The binder covered a surface of the Streptomyces mini-circle protein formed mainly by two loops, one mixing acidic and hydrophobic side chains, the other rich in proline and carrying a tryptophan.

Target sequence: MVTSPENRGSRLSGERGELLHALAEQRELLLIPVRGITDAQAAQRTTVSELTLGGIVKHLARGERVWAQIMLKGDGELPDGMLDLEQYRMTDGDTLAGLLEEYAAGARATEEAVAALPGLDRSVPLPRTPWSPPETVHWSARRILLHLIRETAQHAGHADIVREALDGANSTAQR

The starting design was an 81-residue helical minibinder: MSERNKRDVADVAMLYLQEMEDDLKENGAAEEDIAEFKRLKEEARELKDKDYDAMVETFQKALKLYQERLGPDPGYKRMLQ

This is the structural model for those sequences.
Amino acid sequence: MVTSPENRGSRLSGERGELLHALAEQRELLLIPVRGITDAQAAQRTTVSELTLGGIVKHLARGERVWAQIMLKGDGELPDGMLDLEQYRMTDGDTLAGLLEEYAAGARATEEAVAALPGLDRSVPLPRTPWSPPETVHWSARRILLHLIRETAQHAGHADIVREALDGANSTAQR
Amino acid sequence: MSERNKRDVADVAMLYLQEMEDDLKENGAAEEDIAEFKRLKEEARELKDKDYDAMVETFQKALKLYQERLGPDPGYKRMLQ
Repeated sequence: MVTSPENRGSRLSGERGELLHALAEQRELLLIPVRGITDAQAAQRTTVSELTLGGIVKHLARGERVWAQIMLKGDGELPDGMLDLEQYRMTDGDTLAGLLEEYAAGARATEEAVAALPGLDRSVPLPRTPWSPPETVHWSARRILLHLIRETAQHAGHADIVREALDGANSTAQR
Repeated sequence: MSERNKRDVADVAMLYLQEMEDDLKENGAAEEDIAEFKRLKEEARELKDKDYDAMVETFQKALKLYQERLGPDPGYKRMLQ
């Protein structure tokens, strides 16, 4: 594993430190394929998928904020933007720089929420939506962190391919 | 669930129903399925400001119809994966 200043992650120890560090590593991997592109390139479809580099950052930034709120508040209320149809697409007013700022803010919110919890076994209700089963689903903070890790890692891999299709940049060579 | 949340969810649900109708058309669903989906969408629209629980039930019928034809719906893909 290559460690950089950006990949040092949380100063928390034990399990929550390990999970936050793993998530931070995935964030750093995501940032590689979005390096040095314009807003137009960030909004561009480059494969048969509708995923774009900017759309991926937008989705992950929102996920960080939304899941931090769910974990910390524990009230079952639907966070703003969680059901947004445009959460995978840059729209008017979005810039890559702005989305990256939101992503960084979301990452800080996740770190702060986890640090504020009594422990990772804390269980919270998920917001109810028309897709929800009749009974309220509960997740632990641990499961929320695993979800964020999976989302970030999976979409970092998508971003690698979308970037390579855009201009040939090889993200794995830059790791 | 707060009344503000119900309104926000209902408004977004209508947008998802429109996307799903468009998907059915674009993927060559049977005309009778498209017509039934549109009927359910319009019923949900009529209910959204009158009876939230009935709107959700109607939404779920439309969702089931969509899923039986095209598999995972856009909301499932965006929120549950």

Every structure and binding outcome here was computed rather than measured. Each variant was made from the incumbent, the best binder so far, and its mutations were carried forward only if it displaced that design.

After p.Arg4Pro, p.Phe59Tyr and p.Arg78Ala, the binder was predicted to hold the target far more loosely than the starting design. Originally, its Arg4 formed a salt bridge with target Asp80, its Phe59 lay against target Pro130 and Trp131, and its Arg78 against target Leu85 and Tyr88. The variant could not be placed reliably, and no single mutation could be blamed.

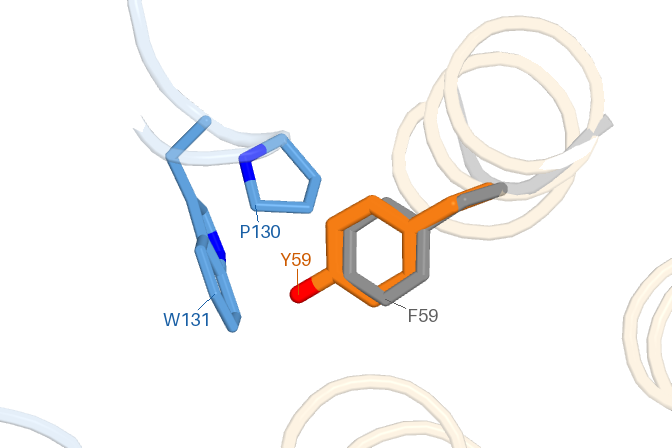
The p.Phe59Tyr variant is overlaid on the earlier pose near target Pro130 and Trp131, with the old side chain gray, the new one orange and target residues blue. Each close-up shows one of several predicted models, with close polar atoms joined by dashes; the text follows the consensus of the predictions, so the two can differ.

With p.Ala13Leu, p.Tyr52Phe, p.Phe59Tyr and p.Gln81Ala, the binder was expected to bind much less readily. Again no dependable pose emerged. Both variants so far had added a hydroxyl to the binder ring facing target Pro130 and Trp131, which suggested, without proving, that this spot disfavored polarity.

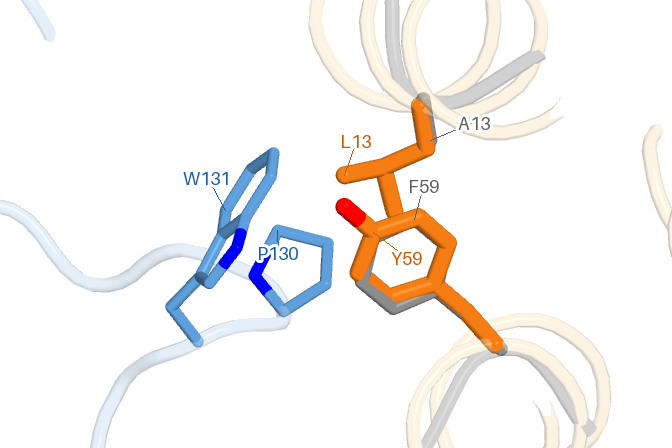
Mutations p.Phe59Tyr and p.Ala13Leu are overlaid on the earlier pose beside target Pro130 and Trp131.

The variant combining p.Leu15Gln, p.Tyr16Gln and p.Met79Val was computed to bind far more weakly than the incumbent. Between them, the original side chains had covered target Leu83, Leu85 and Trp131, and binder Tyr16 had hydrogen-bonded to the Leu83 backbone. Polar or shorter replacements probably stripped this hydrophobic cover, though their placement was uncertain.

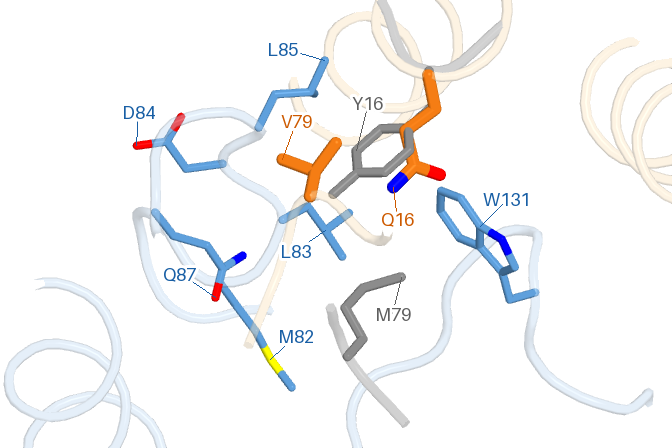
Mutations p.Tyr16Gln and p.Met79Val are overlaid on the earlier pose near target Leu83, Leu85 and Trp131.

After p.Asp73Asn, the binder showed a loss in predicted affinity. Its loop aspartate had hydrogen-bonded to target Trp131, whereas the neutral amide found no lasting partner. The pose shifted, separating binder Arg4 from target Asp80 and binder Met79 from target Leu83, so the bond may have helped anchor the starting arrangement.

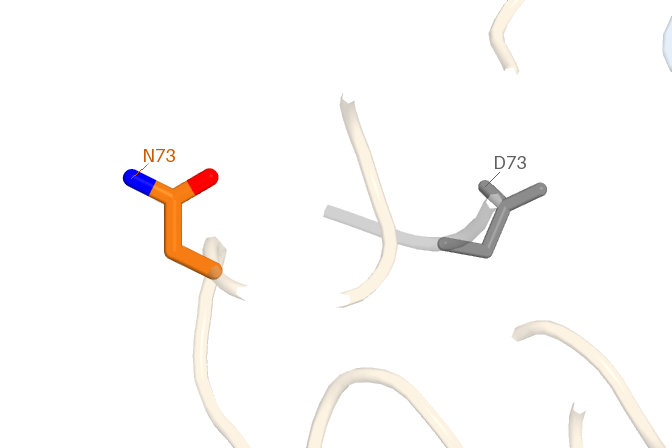
The p.Asp73Asn site is shown with the old binder overlaid on the new pose.

When p.Tyr16Trp, p.Val56Trp and p.Asp73Tyr were modeled, the complex was about as stable as before. In a shifted pose, binder positions 16 and 73 lost their hydrogen bonds, but both new tryptophans met target Trp131, and the one at 56 also covered target Pro130. Added packing may have offset the losses.

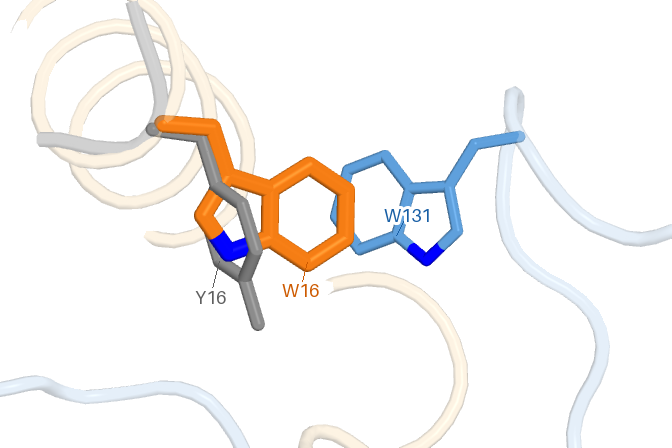
Mutation p.Tyr16Trp is shown beside target Trp131, with the old binder overlaid on the new pose.

After p.Leu63Phe, the binder was predicted to grip the target far more tightly, and it became the incumbent. This helix 3 position still touched target Trp131, but an aromatic ring plausibly fitted the indole better than leucine had. The binder also moved: its Arg4 paired with target Asp84 and its Asn5 bonded to the target Gly81 backbone, while its Asp73 released target Trp131.

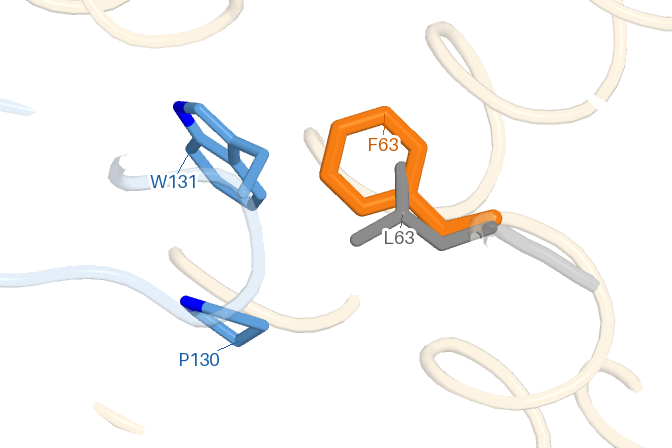
Mutation p.Leu63Phe is shown near target Pro130 and Trp131, with the old binder overlaid on the new pose.

Carrying p.Ser2Gly, p.Asp11Asn, p.Phe59Ile and p.Gln81Arg, the binder was expected to bind much less readily. Its Ile59 only grazed target Pro130, where phenylalanine had covered both that proline and Trp131. Its last residue also lost backbone hydrogen bonds to target His59 and Tyr88. Either loss could have mattered.

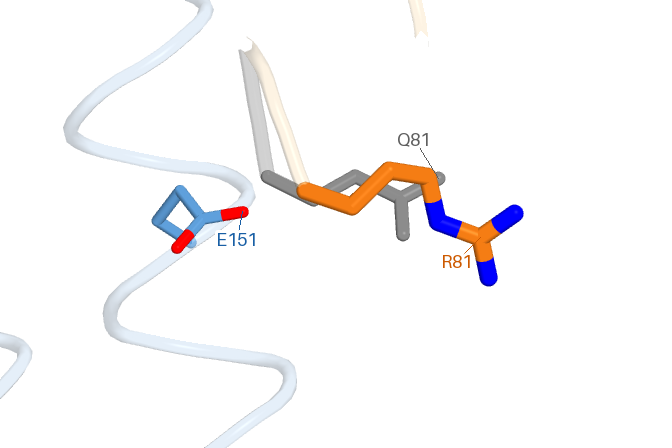
Mutation p.Gln81Arg is shown near target Glu151.

The variant with p.Asp8Ser, p.Glu32Ala and p.Asp73Phe was computed to bind more strongly and took over as incumbent. In helix 1, binder Asp8 had sat near target Asp84; serine probably relieved that repulsion while staying against target Leu83. Binder Asp11 and Met79 gained packing with target Leu85 and Leu83, respectively. The other two mutated sites made no persistent contact, but their contributions were not separated.

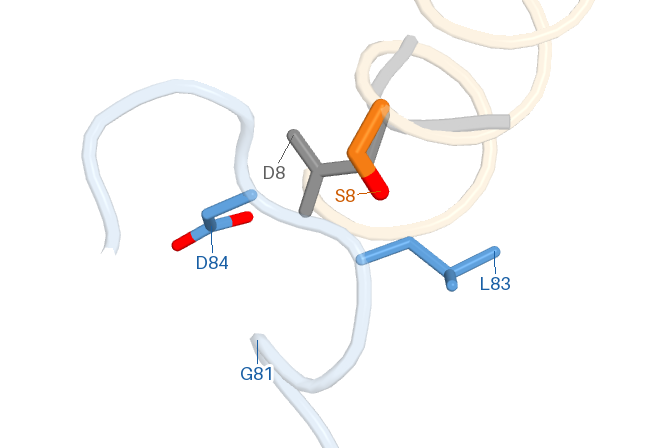
Mutation p.Asp8Ser is shown with target Gly81, Leu83 and Asp84.

After p.Arg7Lys, predicted affinity was roughly level with the incumbent's, and the mutation was not kept. Neither side chain at this helix 1 position engaged the target steadily, and the charge was preserved.

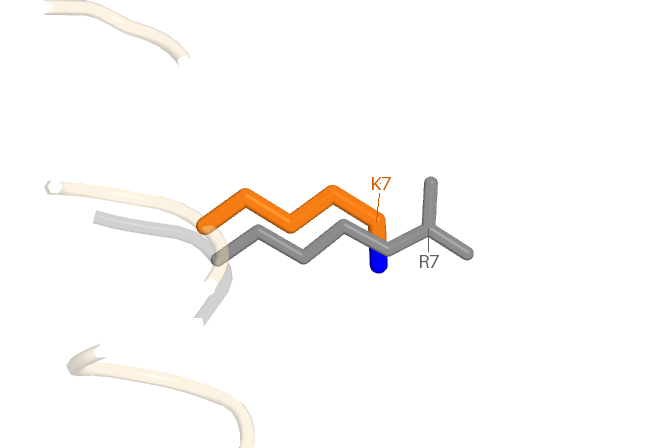
The p.Arg7Lys site is shown, with no target residue close enough to draw.

When p.Arg4Asn, p.Asp11Tyr and p.Phe63Ser were modeled, the complex was greatly destabilized. Binder Tyr11 still met target Leu85, but position 4 lost its salt bridge to target Asp84 and position 63 its contact with target Trp131. Presumably the neutral amide and small serine could not replace a charge and a ring.

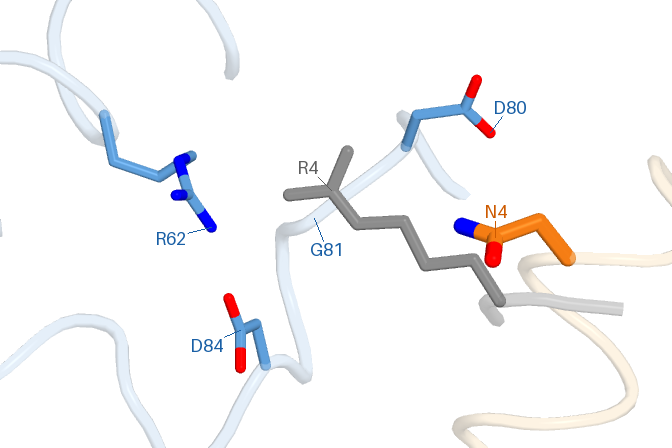
Mutation p.Arg4Asn is shown with target Arg62, Asp80, Gly81 and Asp84.

After p.Gln60Glu, p.Gln67Glu, p.Glu68Asp and p.Leu80Phe, the binder was predicted to hold on more tightly, and all four were carried forward. In helix 4, its Phe80 kept leucine's contacts with target Trp67, Trp139 and His147, reached target Leu126, and added a hydrogen bond from its backbone to target Arg150. Binder Tyr76 also bonded to the target Pro127 backbone. Since the acidic replacements hardly met the target, fuller packing by the ring seemed the likeliest cause, though it was not tested alone.

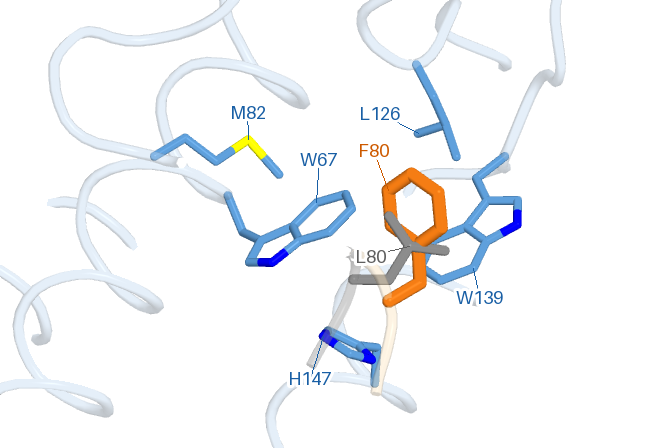
Mutation p.Leu80Phe is shown among target Trp67, Met82, Leu126, Trp139 and His147.

With p.Ala13Tyr, the binder was expected to bind far less readily. The new helix 1 ring pressed against target Pro130 and Trp131, but binder Val9 lost that proline, and binder Tyr76 lost its bond to target Pro127 and its packing with target Ser132. The bulk apparently disturbed its neighbors' fit.

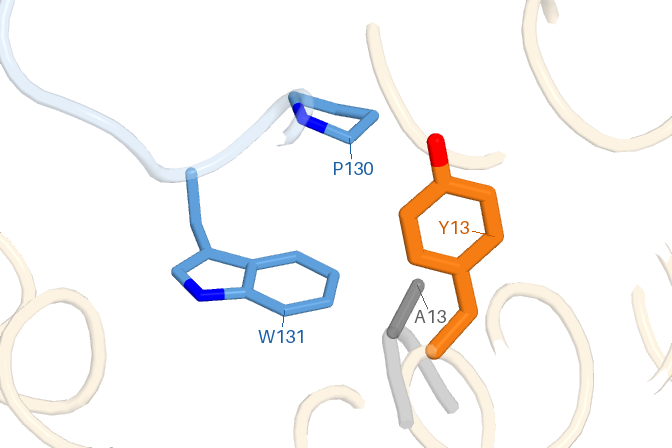
Mutation p.Ala13Tyr is shown beside target Pro130 and Trp131.

The p.Phe59Met variant was computed to bind much more weakly than the incumbent. The new helix 3 side chain reached target Pro130 but not Trp131, which binder Met79 also lost. Hydrophobicity alone seemed insufficient without the flat ring.

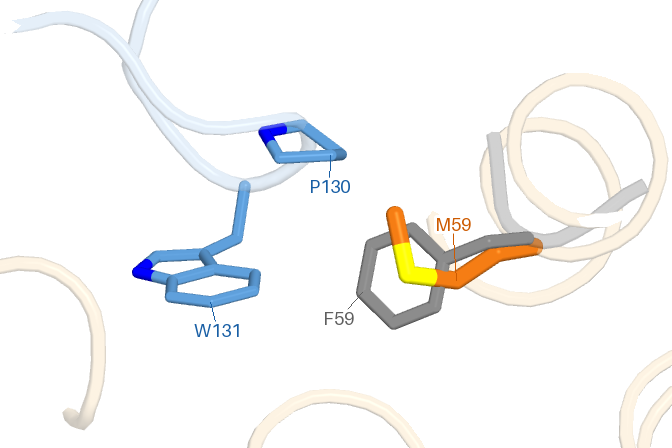
Mutation p.Phe59Met is shown beside target Pro130 and Trp131.

After p.Ala13Met, p.Phe59Trp and p.Tyr76Leu, predicted affinity fell below the incumbent's. Binder Tyr76 had spanned target Pro127, Trp131, Ser132, Pro133 and Val137; leucine retained only Trp131 and made no hydrogen bond. Binder Met13 and Trp59 both met target Pro130 and Trp131, yet binder Phe63 lost that tryptophan, perhaps through crowding.

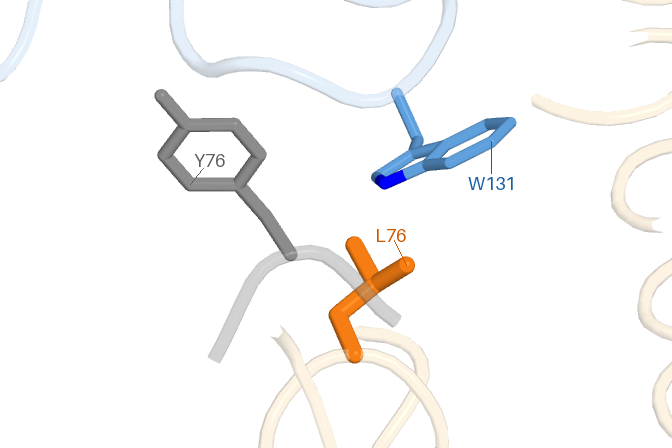
Mutation p.Tyr76Leu is shown near target Trp131, with the old binder overlaid on the new pose.

When p.Ala13Asn was modeled, the complex was destabilized. The asparagine only brushed target Pro130 and Trp131, and hydrogen bonds appeared elsewhere, so the contacts did not explain the decline.

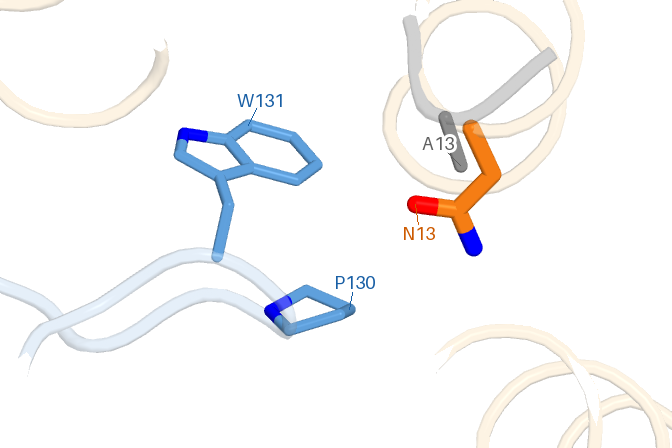
Mutation p.Ala13Asn is shown beside target Pro130 and Trp131.

After p.Arg4Leu, p.Met79Ile and p.Phe80Ile, the binder's predicted hold was looser than the incumbent's. Its Leu4 could not form the salt bridge to target Asp84, its Ile79 lost target Leu83 and Trp131, and its Ile80 lost target Leu126 and Arg150. The branched isoleucines probably lacked reach.

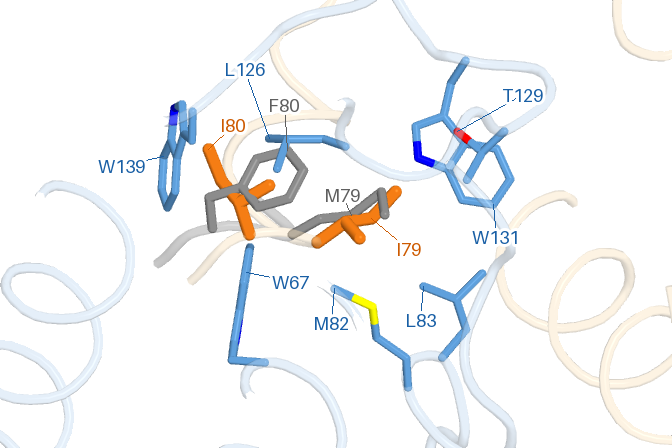
Mutations p.Phe80Ile and p.Met79Ile are shown with target Trp67, Leu83, Leu126, Thr129, Trp131 and Trp139.

With p.Val56Leu, the binder was expected to bind about as before, and the incumbent stayed. Both side chains rested against target Pro130 from helix 3, so the extra carbon apparently added little.

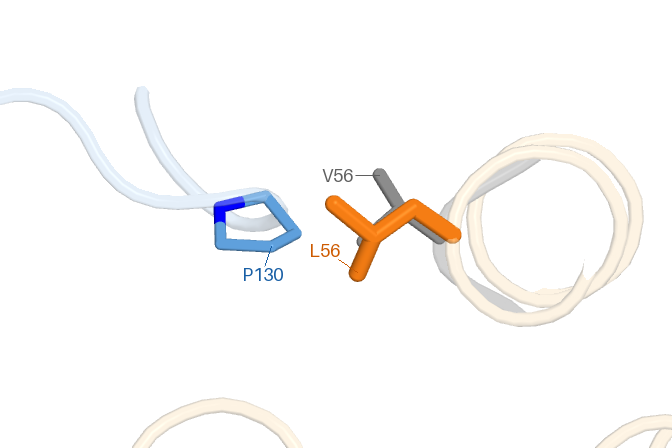
Mutation p.Val56Leu is shown beside target Pro130.

The best design overall carried p.Asp8Ser, p.Glu32Ala, p.Gln60Glu, p.Leu63Phe, p.Gln67Glu, p.Glu68Asp, p.Asp73Phe and p.Leu80Phe. It had a confidently modeled interface and was predicted to bind far better than the start.

Final sequence: MSERNKRSVADVAMLYLQEMEDDLKENGAAEADIAEFKRLKEEARELKDKDYDAMVETFEKAFKLYEDRLGPFPGYKRMFQ

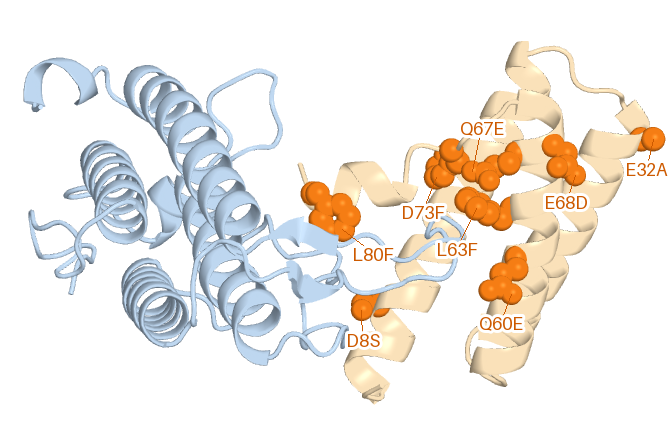
The final complex is shown with the target pale blue, the binder pale orange and side chains that differ from the start as orange spheres.

The predictions favored a binder that surrounded target Pro130 and Trp131 with hydrophobic side chains: its Phe59 and Phe63, supported by its Val9, Val12, Tyr16 and Met79, with valine or leucine at 56. On evidence from combined mutations, they also favored binder Tyr76 along the proline-rich loop and binder Phe80 against target Trp67, Leu126 and Trp139. Opposite target Asp84, they preferred arginine at binder position 4 and a small neutral residue at 8. They disfavored enlarging binder Ala13, replacing its Phe59, or shortening its side chains at 63, 76, 79 and 80.